Client: What surface does this nanobody cover on its target, a bacterial peptidyl-prolyl cis-trans isomerase?

Target: MTAATSGDSVRIHYTGTLADGTVFDSSEGREPLEFKLGSGMVIKGFDDGVTGMAVGEKKTVTIPCADAYGEFQPEMVQDVPRAQIPAEIPVEAGLVLQMQSPDGHVMPVKIVKFDDQTVTLDANHDLAGKDLTFALELVSINGTSECGTDGEGGGCGCC

Starting nanobody: QVQLVESGGGLVQAGGSLRLSCTASGRTSTLYSMAWFRQAPGKERDRVSAINLVYGYTWYHDSVKGRFTISRDNAKNTVYLQMNSLKPEDTAVYYCAAEDDSTDYPIVLYPYWGQGTQVTVSS

The two are predicted to dock like this:
């Protein structure tokens, strides 16, 4: 069996869980995720976990936050005056707002707590600071194990 | 869709400086982070620096802290990487990447990538 290596296009099924067992994402019921190994497109720990797998292999990996969505950054948590939140917004913990910069860029932020005077907004990724566990199943390796019949008119490394 | 184009790579002697640019075009208002990656021959691609386009927070890999500075000009949809005190180990292809929340898969951090620009630091 050919093992997946950097540069391969892979299709993978996964289920991701937090330390408490909560499923934060899964490919079940969807097409497998397709990406190029080693490209930087996905979190590093997931990429590393898939590298070396054979087609049909199932594997469980636990990925430290440094290799996932990074450390929690306390400086991305800010207190703002409650008066700055439009009155029509029902302020409650867990509510996601769209923060707009003066330059017109927008990003989601989450209300993590509030009182009568202050709303605390968190712009960290929801999974920042969290170790993740993935149950992986490699579905296919495209374009590497079958090189020679699909695309070699030239033979110059083009697939 | 978003397209990213890098520029500013080249050959420079150790101790020298270069400034890389990455300009985004297309649906850029939903981008909230951009990053620089680098890949030396035979090595994995590593994130070098990142900047949040809304808050301006920056991140640096330990190997470049104090030498590289990421900055942005949101009016031009451009981020820059100022690389000072360059070392031969900084030799790599440098890639610009961008993040928004449009992907269906949370494990995809950077759906958008540039073509890369070569930086070569001679000893």

Consultant: CDR3 occupies a hydrophobic pocket lined by target Y14, L33, I43, F46 and F134, while CDR1 and CDR2 cover the strands around target M107. Numbering is sequential along each chain, not an antibody scheme. All structures and binding effects here are predictions, not measurements.

Client: What do the binder substitutions T28G, S29Y and Y57H do?

Consultant: Computed binding drops sharply against the parent sequence, meaning the best design so far. Y57 hydrogen-bonds to target E75 and Q78, which histidine may not reach, but the mutant has no reliable pose to confirm this.

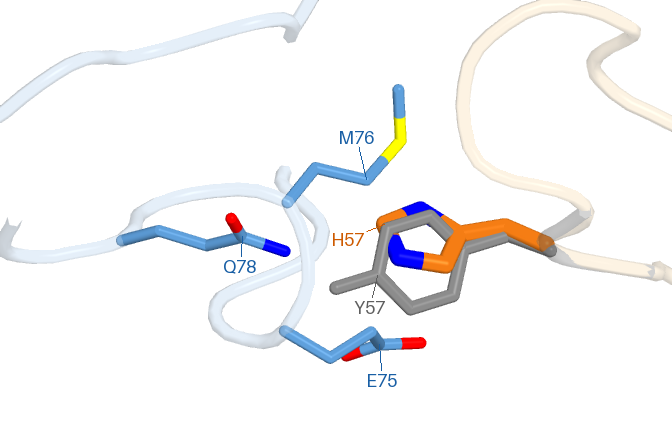
Y57H overlaid on the parent pose near target E75, M76 and Q78, with the old side chain gray, the new orange and the target blue. In every panel, a dashed line is a polar contact in that particular model; some don't hold up in repeat predictions, and the text doesn't count them.

Client: And V54W, Y55L and P106G?

Consultant: Computed binding holds level, so the parent stays. W54 reaches target M99 and S101, but L55 gives up tyrosine's contacts with target Q78, M107 and A123. Gains and losses may cancel.

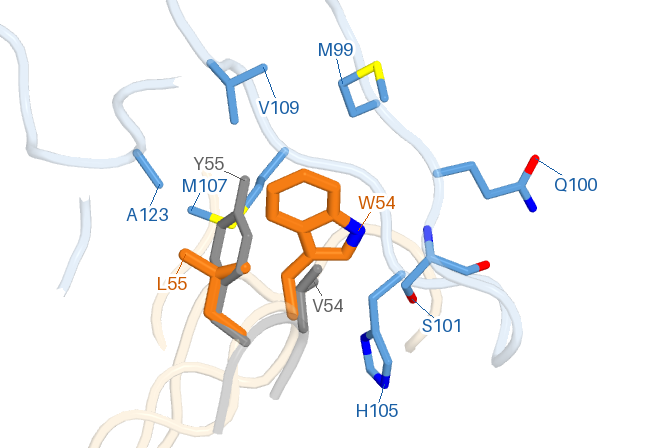
V54W and Y55L near target M99, S101 and M107.

Client: How about N52F, P106S and Y110N?

Consultant: This mutant badly underperforms in silico. In the parent, P106 rests against target D25 and Y110's backbone bonds to target M41. Without a dependable new pose, the cause is unclear.

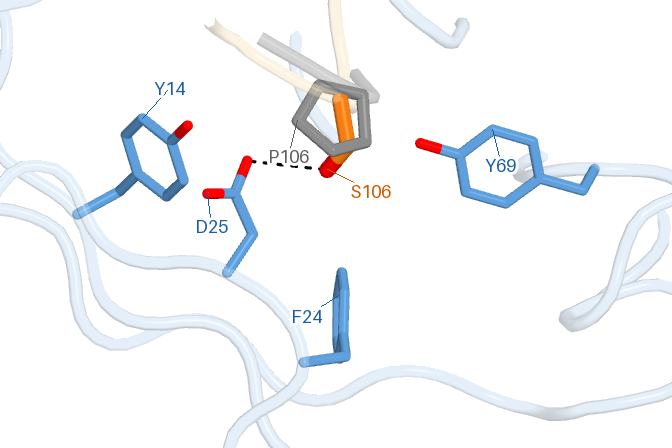
P106S near target D25 and Y69.

Client: What about V54W, I107P and L109K?

Consultant: Computed binding goes up, and this becomes the parent sequence. W54 again reaches target M99 and S101. P107 retains most of isoleucine's pocket contacts and the backbone bond to target I43, perhaps while stiffening the loop. K109 preserves leucine's backbone bond to target M41. No substitution earns the credit alone.

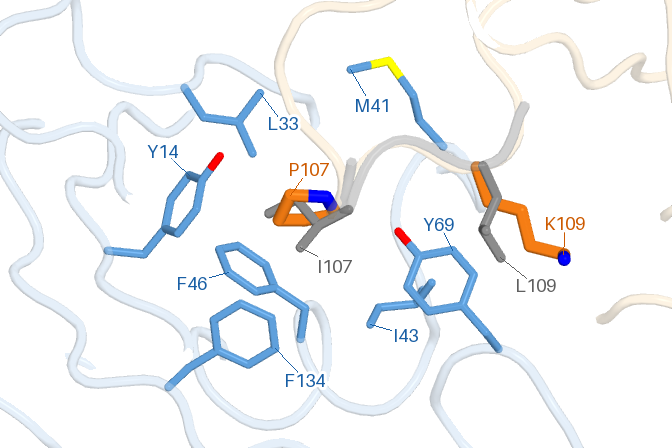
I107P and L109K near target Y14, M41, I43 and F46.

Client: Y57F, Y105H and K109L?

Consultant: Computed binding falls steeply. H105 hydrogen-bonds to target R30 but loses tyrosine's packing against target Y14 and L33, plausibly uncovering the pocket's rim. F57 only grazes target E75 and M76, and L109's added contact with target V42 brings no rescue.

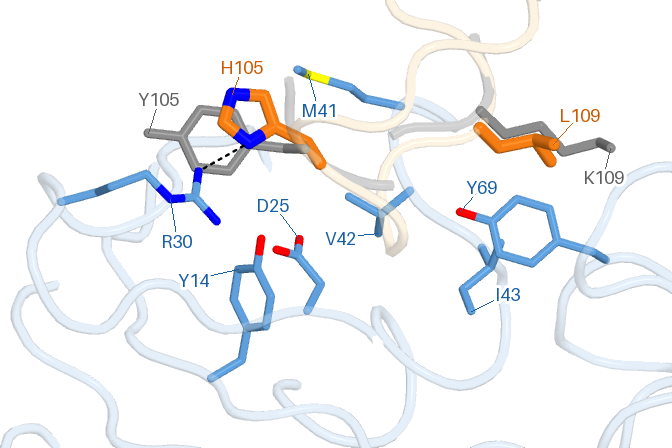
Y105H and K109L near target Y14, R30 and V42.

Client: What happens with Y55L, D101Y and P106G?

Consultant: The mutant outperforms its parent in silico, and all three substitutions carry forward. D101 had no stable contact, whereas Y101 lies against target P108 and hydrogen-bonds to target D126. Glycine's backbone adds bonds to target Y14 and D25, and L55 touches target E75 as well as M76. The other two substitutions appeared earlier in a neutral mutant, which hints at Y101, though the background differed.

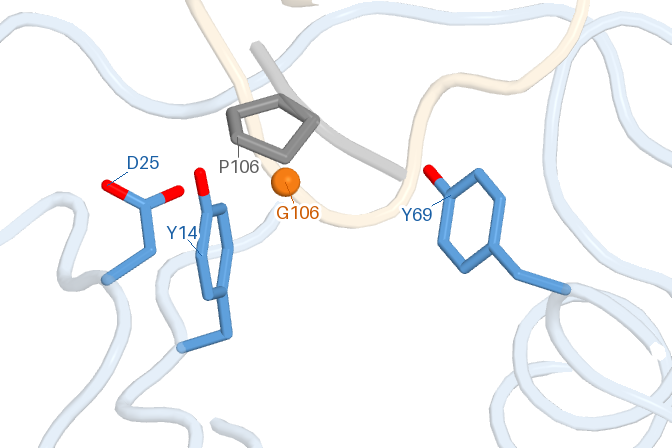
P106G near target Y14, D25 and Y69.

Client: And L55W, D104K and Y110I?

Consultant: Computed binding goes far down. K104 loses the backbone bond to target R30, perhaps through repulsion between positive charges. W55 reaches target A123, but binder Y32 leaves target N124 and H125. I110 keeps its backbone bond.

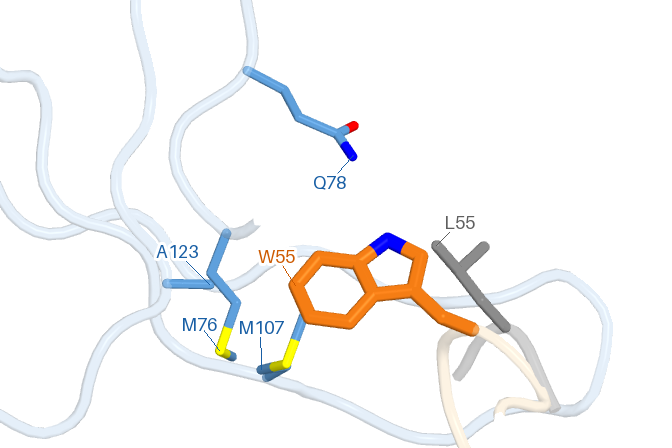
L55W near target M76 and A123, with the old binder overlaid on the new pose.

Client: How do Y32G, Y105F and G106T fare?

Consultant: In silico they roughly match the parent, which stays. F105 keeps the ring contacts with target Y14, R30 and L33 while losing the bond to target E31, suggesting the hydroxyl is dispensable. T106 hydrogen-bonds to target D25 and touches F24 and L127, possibly offsetting the packing lost with Y32.

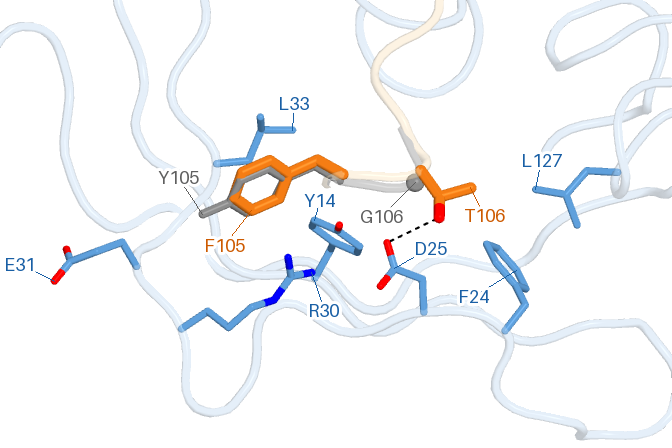
Y105F and G106T near target Y14, D25 and L33.

Client: L31I, W54V and K109L?

Consultant: Computed binding goes down. Valine keeps target M76 and M107 but loses tryptophan's reach to M99, Q100, S101 and A123. I31 and L109 retain their backbone bonds, while binder Y105 slips off target Y14 and R30. Either loss could matter.

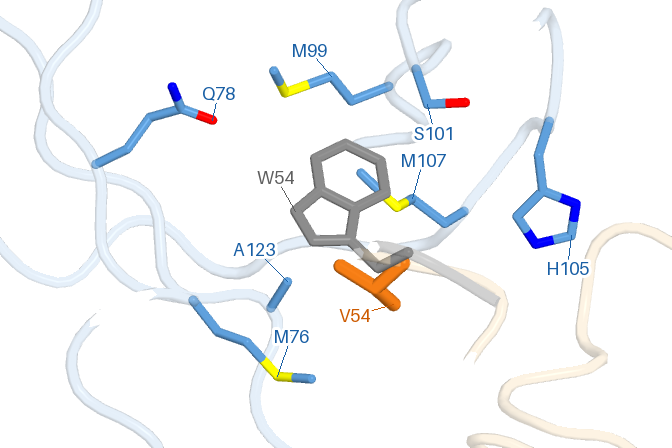
W54V near target M76, M99 and M107.

Client: What about Y32L, W54V and Y57F?

Consultant: Computed binding is essentially unchanged, and the parent stands. L32 and V54 cover less surface, and F57 cannot hydrogen-bond to target E75. New backbone bonds from binder T28 and S29 to target H105 and V106 may compensate, so W54 is not indispensable.

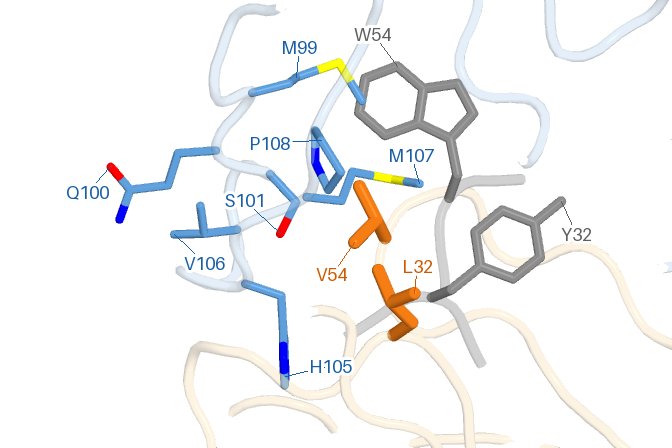
W54V and Y32L near target S101, H105 and M107.

Client: And N52D, P107G and Y110F?

Consultant: That combination underperforms in silico. G107 still bonds to the backbone of target I43, but has no side chain to meet target Y14, L33, F46 and F134. The emptied pocket is the likeliest cause, since D52 and F110 keep their predecessors' contacts.

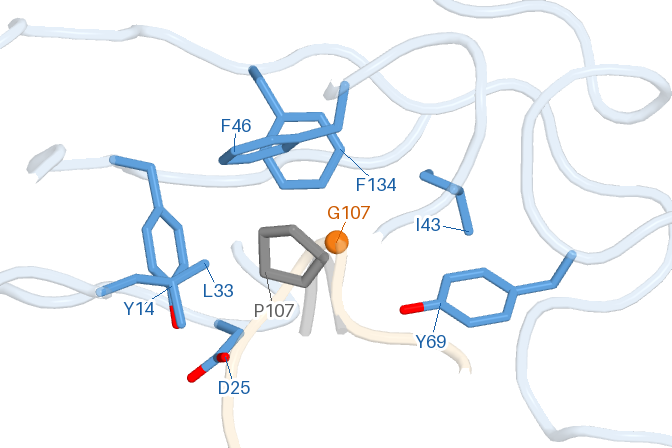
P107G near target Y14, L33, F46 and F134.

Client: How about S29D, W54V and G106P?

Consultant: Computed binding declines. V54 touches only target M107, and P106 loses glycine's bonds to target Y14 and D25, as might be expected of a residue without a backbone NH. D29 stays against target V106.

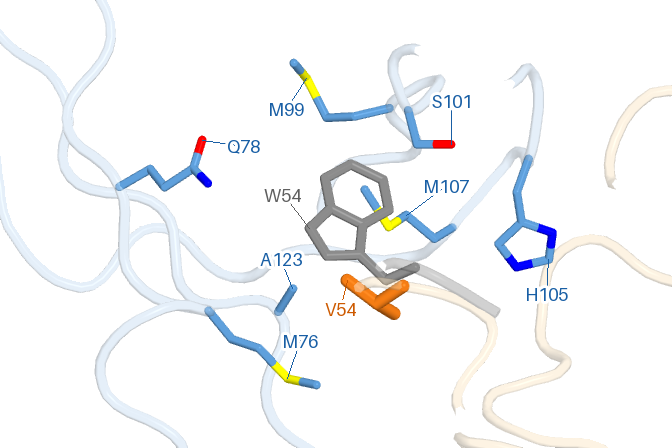
W54V near target M99, S101 and M107.

Client: W54F, L55Y and G106P?

Consultant: The mutant underperforms its parent in silico. F54 keeps target M99, S101 and M107 but misses M76, Q100 and A123, although Y55 picks up A123. P106 again forfeits the bonds to target Y14 and D25, which may contribute.

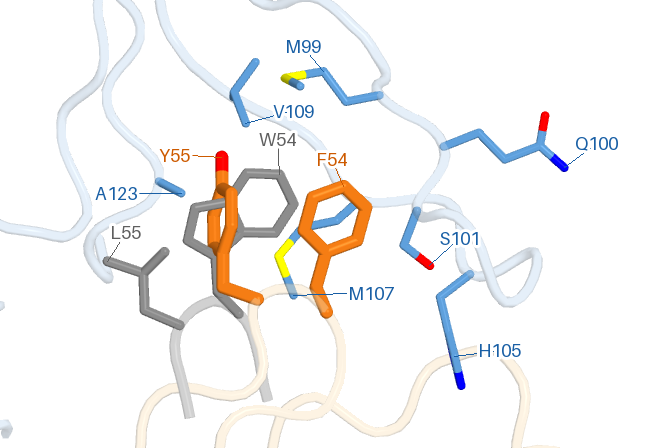
W54F and L55Y near target M99, M107 and A123.

Client: What do W54V, G106P and K109L do together?

Consultant: Computed binding goes down heavily. V54 shifts toward target H105 and V106, P106 loses the bonds to target D25 and Y69, and binder Y32 leaves target N124 and H125. L109 makes the same contacts as lysine, so contacts do not explain why restoring it keeps accompanying losses.

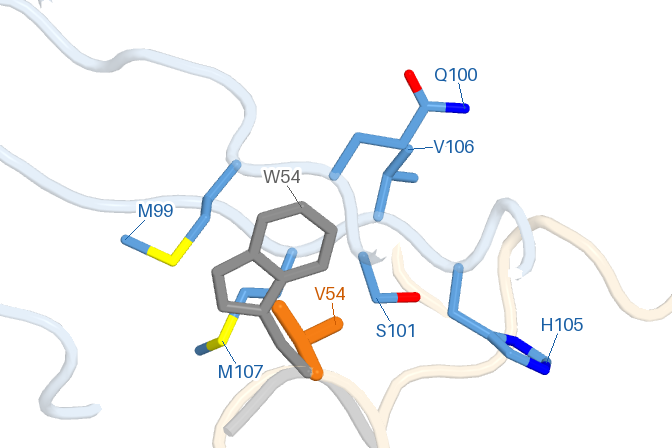
W54V near target H105, V106 and M107, with the old binder overlaid on the new pose.

Client: And S29D, L53F and P107L?

Consultant: They underperform by a wide margin in silico. The parent's S29 and L53 touch target V106 and H105, and P107 fills the pocket. With no trustworthy pose, crowding at either site is only a guess.

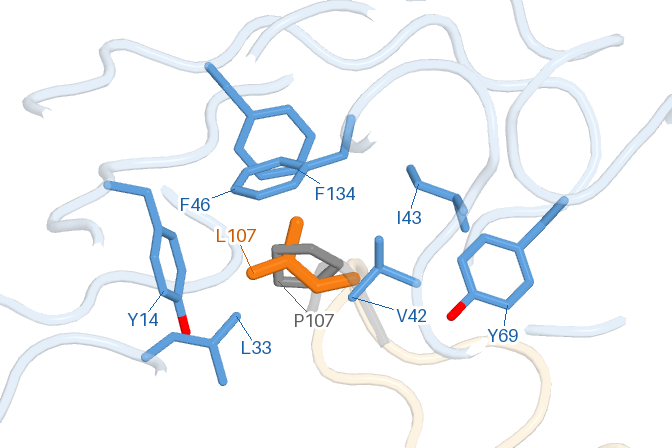
P107L near target Y14, F46 and F134.

Client: W54L, G106M and V108L?

Consultant: Computed binding is lower. L54 retains only target S101 and M107, and L108 loses valine's contact with target L33 and backbone bond to Y69. These losses apparently outweigh M106's new packing against target F24 and L127.

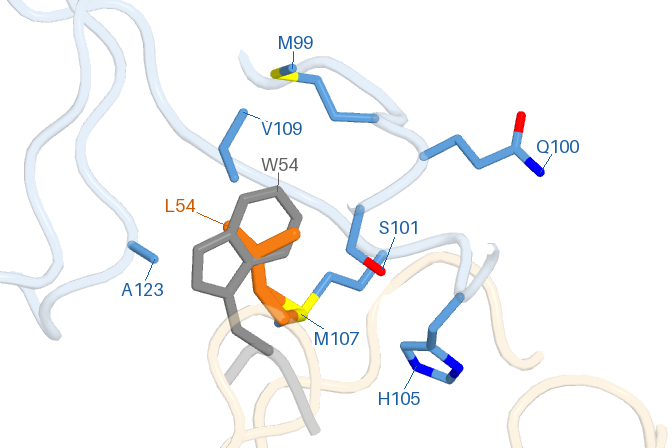
W54L near target M99, S101 and M107.

Client: How about N52R, P107S and Y110L?

Consultant: Computed binding plunges, and no credible pose emerges. A small, polar serine would suit the hydrophobic pocket poorly, though arginine in place of N52 beside target M76, or the loss of Y110's ring, could also be responsible.

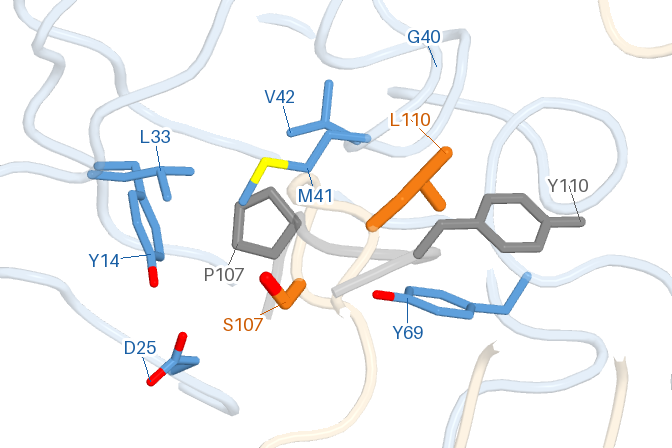
P107S and Y110L overlaid on the parent pose near target Y14, L33 and M41.

Client: And E99D, Y105R and P107V?

Consultant: This mutant strongly underperforms in silico. R105 loses target Y14 and puts a positive charge beside target R30, probably a poor match despite a new salt bridge from binder D104 to R30. V107 misses target L33, and D99 loses glutamate's faint contacts.

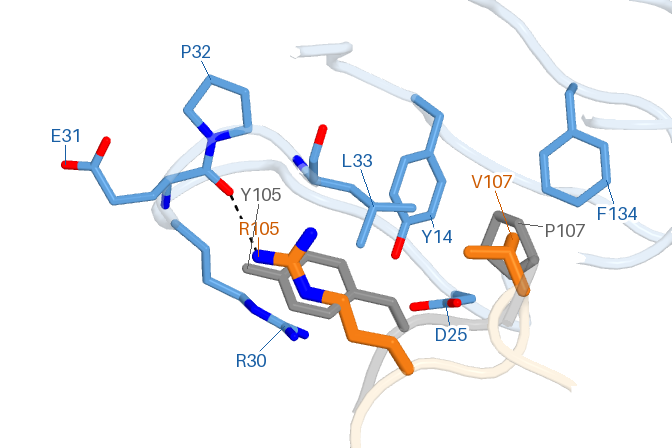
P107V and Y105R near target Y14, R30 and L33.

Client: Which design is best overall?

Consultant: The one carrying V54W, Y55L, D101Y, P106G, I107P and L109K. It far outperforms the start in silico, with a confidently predicted interface.

Final nanobody: QVQLVESGGGLVQAGGSLRLSCTASGRTSTLYSMAWFRQAPGKERDRVSAINLWLGYTWYHDSVKGRFTISRDNAKNTVYLQMNSLKPEDTAVYYCAAEDYSTDYGPVKYPYWGQGTQVTVSS

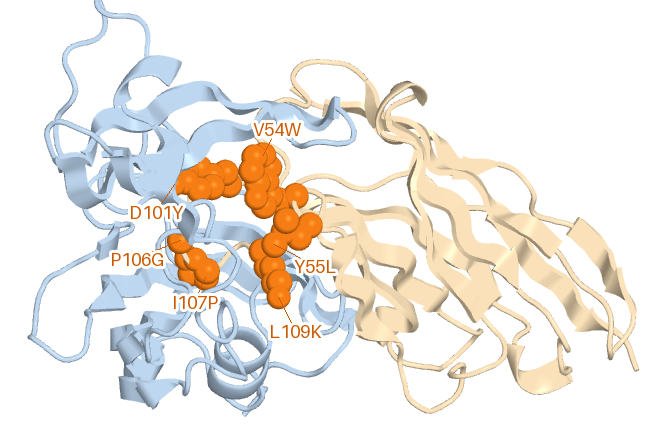
The final complex, with the target pale blue, the binder pale orange and the substituted side chains as orange spheres.

Client: So what does this target want from a binder?

Consultant: The predictions favor a CDR3 that fills the pocket and bonds through its backbone to target D25, M41, I43 and Y69. On the binder, that means a compact hydrophobic residue at 107, with proline in the best design, a phenylalanine or tyrosine ring at 105, and glycine or possibly threonine at 106. They also favor keeping V108, K109 and Y110, with Y101 reaching target D126 and W54 spreading across target M99 and M107. Positions 32 and 57 look more forgiving.

Avoid glycine or serine at 107, positive charge at 104 or 105 near target R30, and reverting to P106 or L109. Because substitutions always came in groups, each preference remains an inference.